# Side-chain replacements in a minibinder against a glutaredoxin domain-containing protein

The target is a glutaredoxin domain-containing protein from Cryptophyceae.

Target sequence: MILMVAVGLAVVQGKSAEDHMMDAIKQHKVQIFSKSYCPYCKNAKSVFEKMGVEYHADELDQMSNGAEIQAELAKLTGQRTVPNIFIDGKHLGGNDDCVRAKESGKLATLLKDAGVKFEL

Starting binder sequence: SAREELELHLREFRAMLGLLENMTPEDRRRAIAATRRLIERFKGEPEVAEQLREMRQLIAAAERLNREDAARRRHQ

Folding the sequences together gives this model.
Amino acid sequence: MILMVAVGLAVVQGKSAEDHMMDAIKQHKVQIFSKSYCPYCKNAKSVFEKMGVEYHADELDQMSNGAEIQAELAKLTGQRTVPNIFIDGKHLGGNDDCVRAKESGKLATLLKDAGVKFEL
Amino acid sequence: SAREELELHLREFRAMLGLLENMTPEDRRRAIAATRRLIERFKGEPEVAEQLREMRQLIAAAERLNREDAARRRHQ
């Protein structure tokens, strides 16, 4: 019995949780780490949808390595909770941070600096 | 660890508890499914028995709300 394998899982030829996290953050102008049933996540998505902004969401509750990705997010940002939102590779925060940024005009500035078209 | 993962899930689910009546039945079913998967993974581990019990209570609350919504629909 191969235990080291203990998870040899490890020898999977796919991406690690850290690599998935970093790739998602790099590849998408607006990236949301989310859980599909979470009302705060749905509210954050609604902010972008109402502005006509495209976003990518990883639904961590539907991914086999979702808990590991969430742990990597906590290491990177100090935030363990979802939604966990990035714009142009920079950490925005969670739902409260997103709502505050929208209300203050900061979100529009961040999107403009990222080259993302949006509606006020 | 198992305990840390379950406590994070519970913290998130408890935060949603005050919003359960605002969730759609479909969202509640998804939350239930996610919670059941965790219960199945960790059942039989005595160190997290209390967390599993609370998770089952949250499932029951969500299921009750879905039954109430279904009953309301039948009486429209």

The structures and binding effects described here may be plausible, but all are computed and none is measured.

Variant 1. Computed for L19I+R30W: weaker binding to the target. The replacements sit in a loop and in helix 2 of the binder, respectively. Neither this variant nor the starting design can be placed reliably on the target, so contacts offer no explanation. The starting design remains the incumbent.

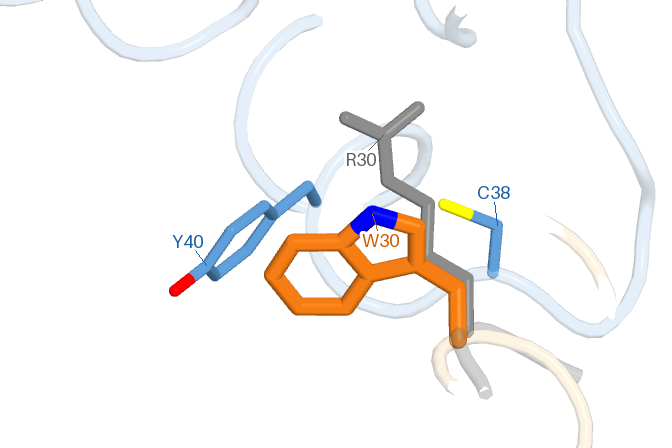
R30W near target Cys38 and Tyr40, with the old binder laid onto the new pose; close-ups show the old side chain in gray, the new one in orange and target residues in blue. Throughout, dashed lines are the polar contacts of just the one model drawn; only those that persist from model to model count as bonds in the text.

Variant 2. Model output for E5L: greatly improved binding. The binder now has a well-defined pose, with Leu5 of helix 1 resting against target Ala67 and Glu68. Leucine probably helps by covering nonpolar surface while removing a negative charge next to the target's glutamate. This variant becomes the incumbent.

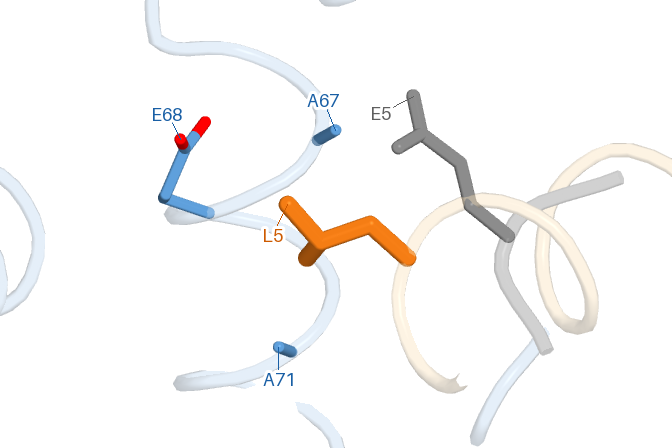
E5L beside target Ala67, Glu68 and Ala71.

Variant 3. With D27S, the binder is predicted to hold the target less firmly. In helix 2, binder Asp27 lies against target Tyr37 and forms a salt bridge with target Lys42. Serine keeps the tyrosine contact but offers the lysine only a hydrogen bond, probably a poor substitute for an opposite charge. Binder Leu8 also loses contact with target Ala71. The incumbent keeps Asp27.

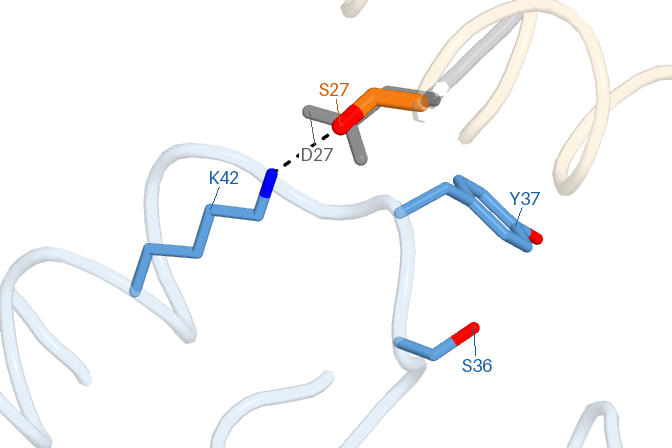
D27S with target Ser36, Tyr37 and Lys42.

Variant 4. Computed for E12P: much weaker binding. Binder Glu12 makes a salt bridge with target Lys35 and hydrogen bonds to target Gln70 and the backbone of target Val82. The variant has no reliable pose and is dropped. Proline cannot supply those interactions and may also distort helix 1.

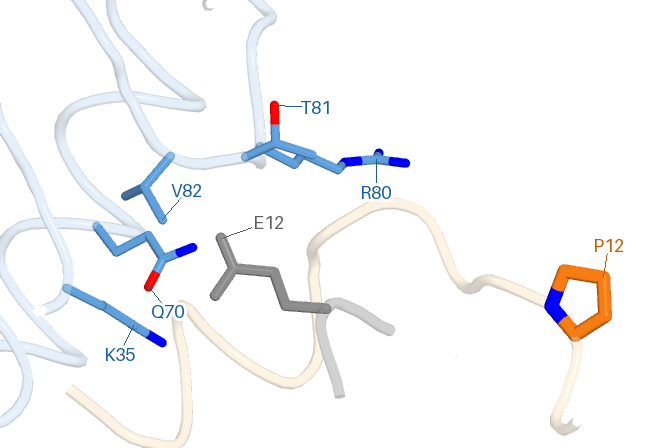
E12P laid onto the earlier design's pose, among target Lys35, Gln70, Arg80, Thr81 and Val82.

Variant 5. Model output for L19F: essentially unaltered binding. Either side chain at this loop position rests on target Tyr40, so the aromatic ring appears to add little. The incumbent keeps Leu19.

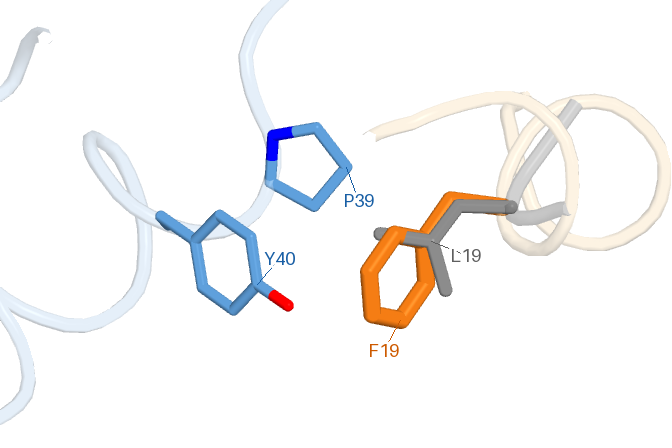
L19F beside target Pro39 and Tyr40.

Variant 6. With A34I, the binder is expected to hold the target far less firmly. Ala34, in binder helix 2, only grazes target Tyr37 and Asp61, and with isoleucine the pose becomes uncertain. A light contact need not mean spare room: the branched side chain may simply be too big. Alanine stays.

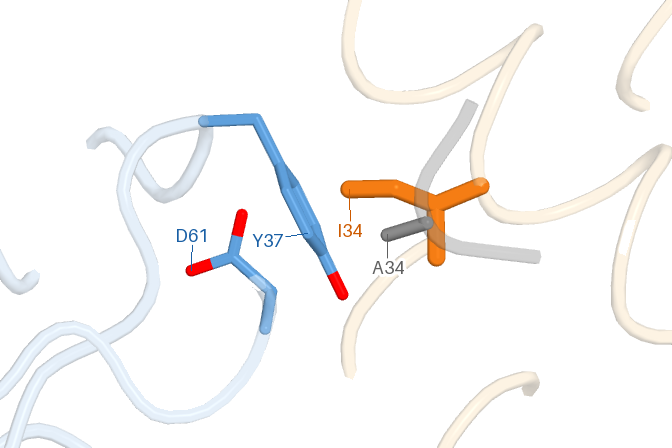
A34I near target Tyr37 and Asp61.

Variant 7. Computed for M23F+D27E+R30V: much weaker binding. Binder Met23 in the loop and Asp27 and Arg30 in helix 2 all lean on target Tyr37, and the aspartate also pairs with target Lys42. The variant lacks a dependable pose and is set aside. Reshaping the tyrosine's surroundings is a likely cause, but no single replacement can be blamed.

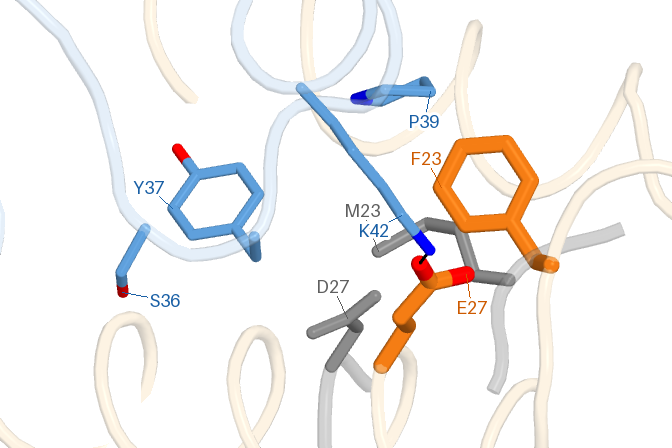
D27E and M23F with target Ser36, Tyr37, Pro39 and Lys42.

Variant 8. Model output for E12I+M23V: severely impaired binding. Isoleucine cannot reproduce the polar bonds from binder Glu12 to target Lys35, Gln70 and Val82, and valine has less reach toward target Tyr37 than binder Met23. Either could account for the loss of a clear pose. The incumbent stands.

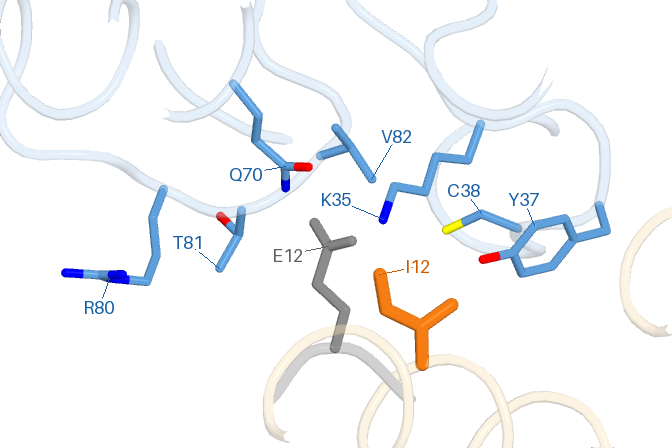
E12I among target residues including Lys35, Gln70 and Val82.

Variant 9. With L8A+E12D+R41Y, the modelled binder holds the target far less firmly. In the incumbent, Leu8 nestles against target Gln70, Ala71 and Arg80, Glu12 pairs with target Lys35, and Arg41 of helix 2 pairs with target Glu68. The variant shortens the first two side chains and removes the charge of the third. Its placement is uncertain, the effects cannot be separated, and none of the replacements is kept.

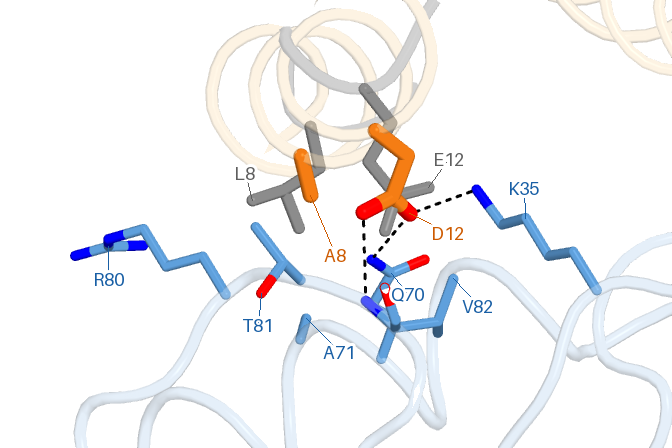
E12D and L8A with target Lys35, Gln70, Ala71, Arg80, Thr81 and Val82.

Variant 10. Computed for H9E+D27I: much weaker binding. Binder His9, in helix 1, only brushes target Lys35 and Tyr37, whereas binder Asp27 has a salt bridge to target Lys42 that isoleucine cannot form. Without a trustworthy pose, each replacement's share is unclear. Both are discarded.

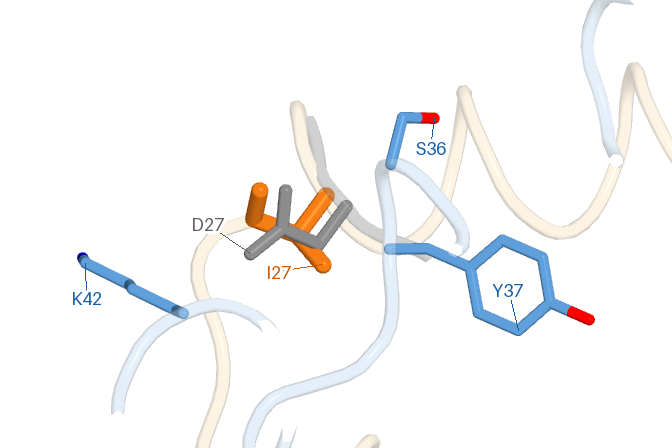
D27I near target Ser36, Tyr37 and Lys42.

Variant 11. Model output for A31V: impaired binding. Both alanine and valine sit against target Tyr37, so the contacts do not explain the result. Valine's lower preference for helices might matter here in helix 2. The incumbent keeps Ala31.

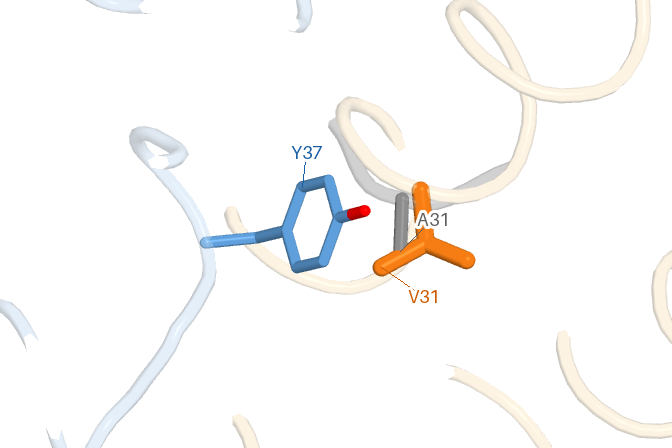
A31V beside target Tyr37.

Variant 12. With D27L, the binder is predicted to hold the target less firmly. Leucine still meets target Tyr37 but gives up the salt bridge to target Lys42. Binder Arg30 gains packing and a hydrogen bond to the backbone of target Ser36, and binder Ala34 settles against target Tyr37. These additions apparently fail to compensate, and the aspartate stays.

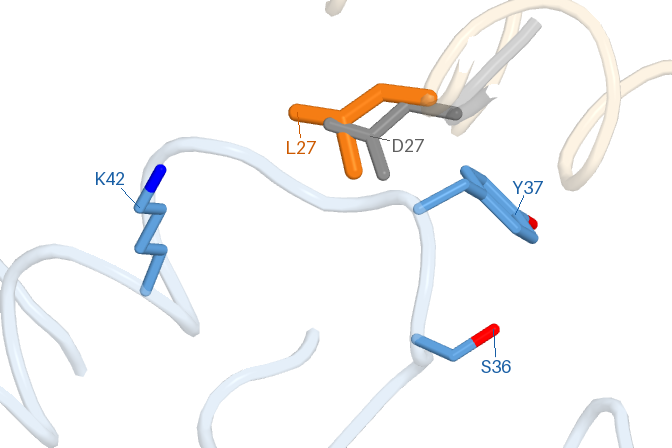
D27L with target Ser36, Tyr37 and Lys42.

Variant 13. Computed for L5H+H9M: much weaker binding. Where binder Leu5 presses on target Ala67 and Glu68, histidine only skims target Ala67 and Ala71. Binder Met9 reaches target Gln70 in place of the faint contacts of His9, while binder Arg30 leaves target Tyr37. Poorer packing at position 5 plausibly contributes, though it is not isolated. The incumbent is unchanged.

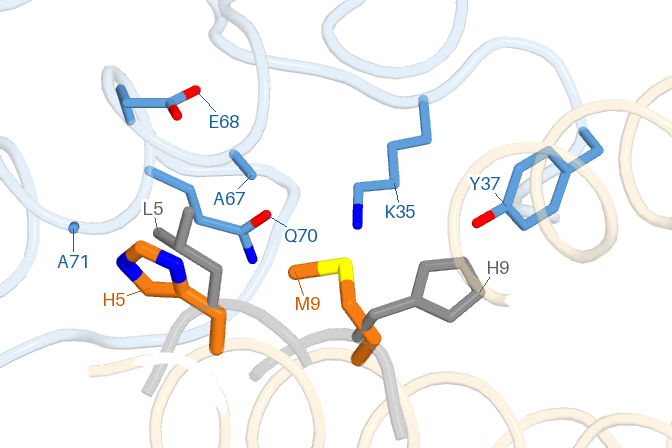
L5H and H9M with target Lys35, Tyr37, Ala67, Glu68, Gln70 and Ala71.

Variant 14. Model output for D27F: impaired binding. The ring spreads over target Tyr37, Pro39 and Lys42, and binder Arg30 and Ala34 gain the same contacts as with D27L, but the salt bridge is gone. Serine, leucine and phenylalanine each fall short here, suggesting that negative charge matters more than contact area. The incumbent again keeps Asp27.

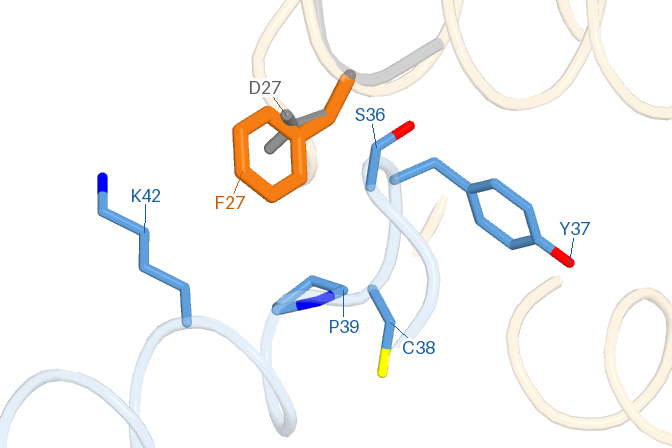
D27F, with the old binder laid onto the new pose, near target Ser36, Tyr37, Cys38, Pro39 and Lys42.

Variant 15. With L5A+R30N+R41K, the binder is expected to hold the target far less firmly. Binder Ala5 scarcely reaches target Ala67, Asn30 trades arginine's packing on target Tyr37 for glancing contacts with it and target Ser36, and binder Leu8 loses target Ala71. Binder Lys41 preserves the salt bridge to target Glu68, so lost packing seems the likelier cause. The variant is dropped.

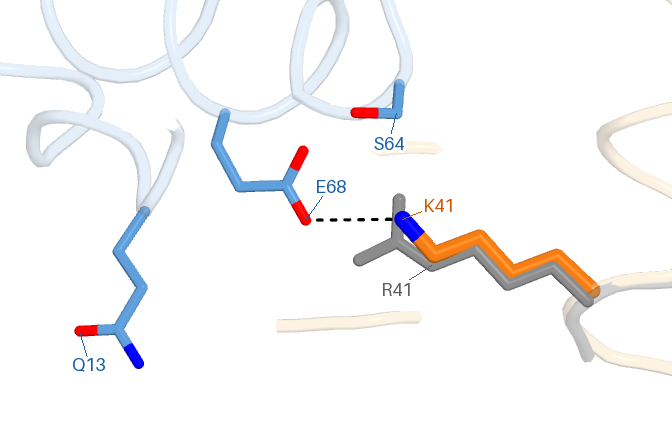
R41K with target Gln13, Ser64 and Glu68.

Variant 16. Computed for L5E+R41K+R73A: much weaker binding. Binder Glu5 contacts target Ala67 but not Glu68, and this time binder Lys41 makes no salt bridge. Position 73, in helix 3, has no lasting target contact before or after. Binder Met16 and Asp27 gain packing on target Pro39 and Lys42, respectively, but binder Leu8 loses target Ala71 and binder Glu12 loses its hydrogen bond to target Val82. A poorer charge match around target Glu68 may be responsible. The incumbent stands.

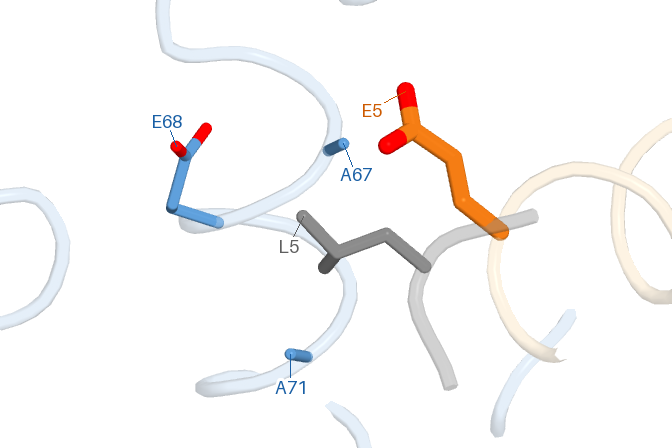
L5E beside target Ala67, Glu68 and Ala71.

Variant 17. Model output for L5A+A34S: impaired binding. Binder Ala5 keeps target Ala67 but no longer reaches target Glu68, while binder Ser34 grazes target Tyr37 and Asp61 just as alanine does. The contacts point toward the shorter side chain at position 5, without excluding an effect of serine. Neither replacement is kept.

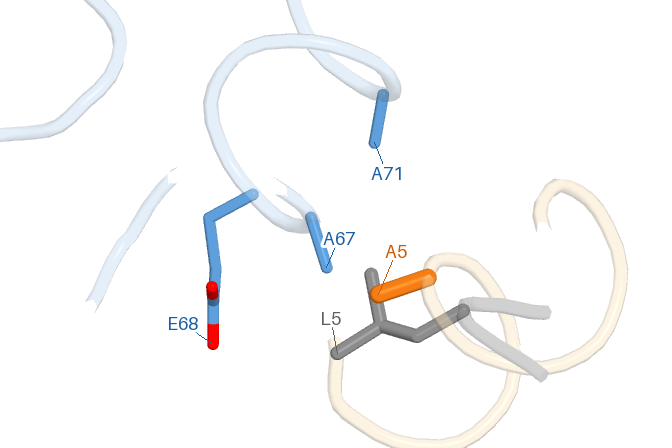
L5A beside target Ala67, Glu68 and Ala71.

Variant 18. With R11E+M16F, the binder is predicted to hold the target far more firmly. In helix 1, binder Arg11 puts a positive charge close to target Arg80, and glutamate turns that likely repulsion into a salt bridge. In the loop, binder Met16 lies on target Tyr37 and Cys38, whereas phenylalanine lies on target Tyr40 and Thr81. Binder Phe13 also gains contact with target Tyr37. Either replacement or both may drive the gain, and both pass into the new incumbent.

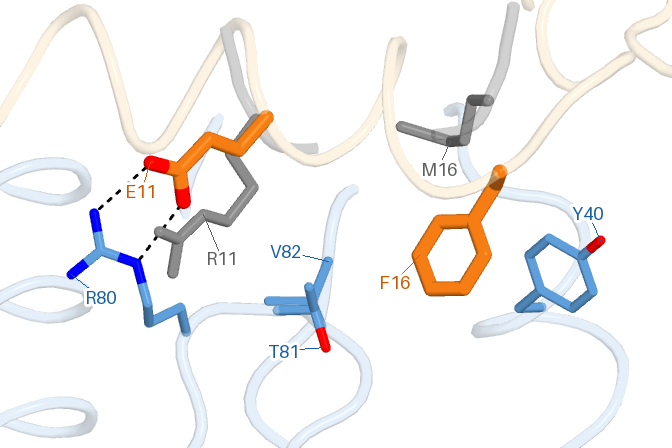
M16F and R11E, with the old binder laid onto the new pose, near target Tyr40, Arg80, Thr81 and Val82.

Variant 19. Computed for F16D+L17P+N22K: tighter binding. All three replacements are in the binder's loop. Asp16 gives up target Thr81 but stays against target Tyr40 and adds a hydrogen bond to it. Lys22 also bonds to that tyrosine, where asparagine merely brushes target Pro39. Pro17, like the leucine before it, makes no persistent contact, though it may stiffen the loop. Binder Glu11 gains packing on target Arg80 and Thr81, and binder Glu12 shifts its packing from target Lys35 to Val82 while keeping its salt bridge. The new hydrogen bonds plausibly help, but credit belongs to the set, which is carried forward.

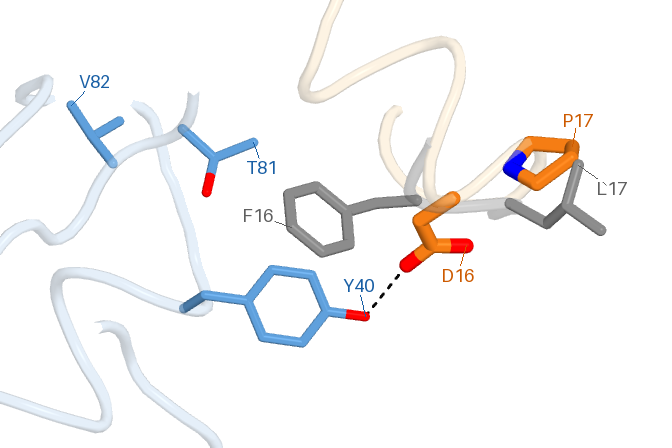
F16D and L17P with target Tyr40, Thr81 and Val82.

The best design overall is variant 19, which differs from the start by E5L+R11E+M16D+L17P+N22K. Its interface is modelled with confidence, and its predicted binding is far stronger than that of the starting design.

Final binder sequence: SARELLELHLEEFRADPGLLEKMTPEDRRRAIAATRRLIERFKGEPEVAEQLREMRQLIAAAERLNREDAARRRHQ

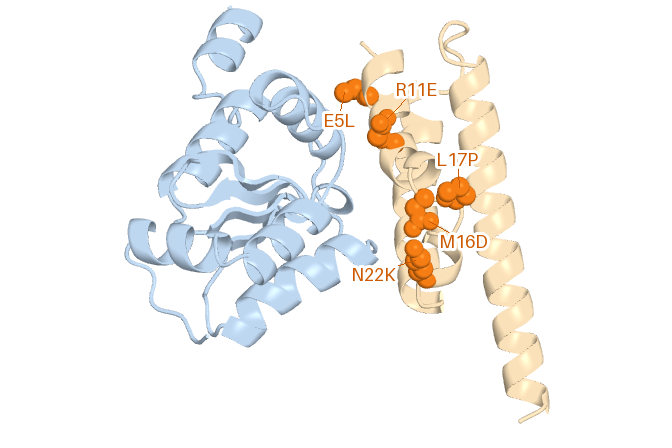
The whole final complex, with the target in pale blue, the binder in pale orange and side chains that differ from the start as orange spheres.

The predictions favor a binder that answers this target's charges: Glu11 facing target Arg80, Glu12 facing target Lys35 while bonding to target Gln70 and the Val82 backbone, Asp27 facing target Lys42, and Arg41 facing target Glu68. The case for charge is cleanest at position 27, where several single replacements agree.

They also favor leucines at binder positions 5 and 8 against the target helix spanning Ala67 to Ala71, and binder Phe13, Met23, Asp27, Arg30 and a small Ala31 packed around target Tyr37. Near target Tyr40, binder position 19 accepts leucine or phenylalanine, and the hydrogen-bonding Asp16 and Lys22 are favored as a group with Pro17.

The predictions argue against an acidic residue at binder position 5, proline at 12, neutral residues at 27 and larger, branched side chains at 31 or 34. Less directly, through combined replacements, they also discourage alanine or histidine at 5 and a positive charge at 11.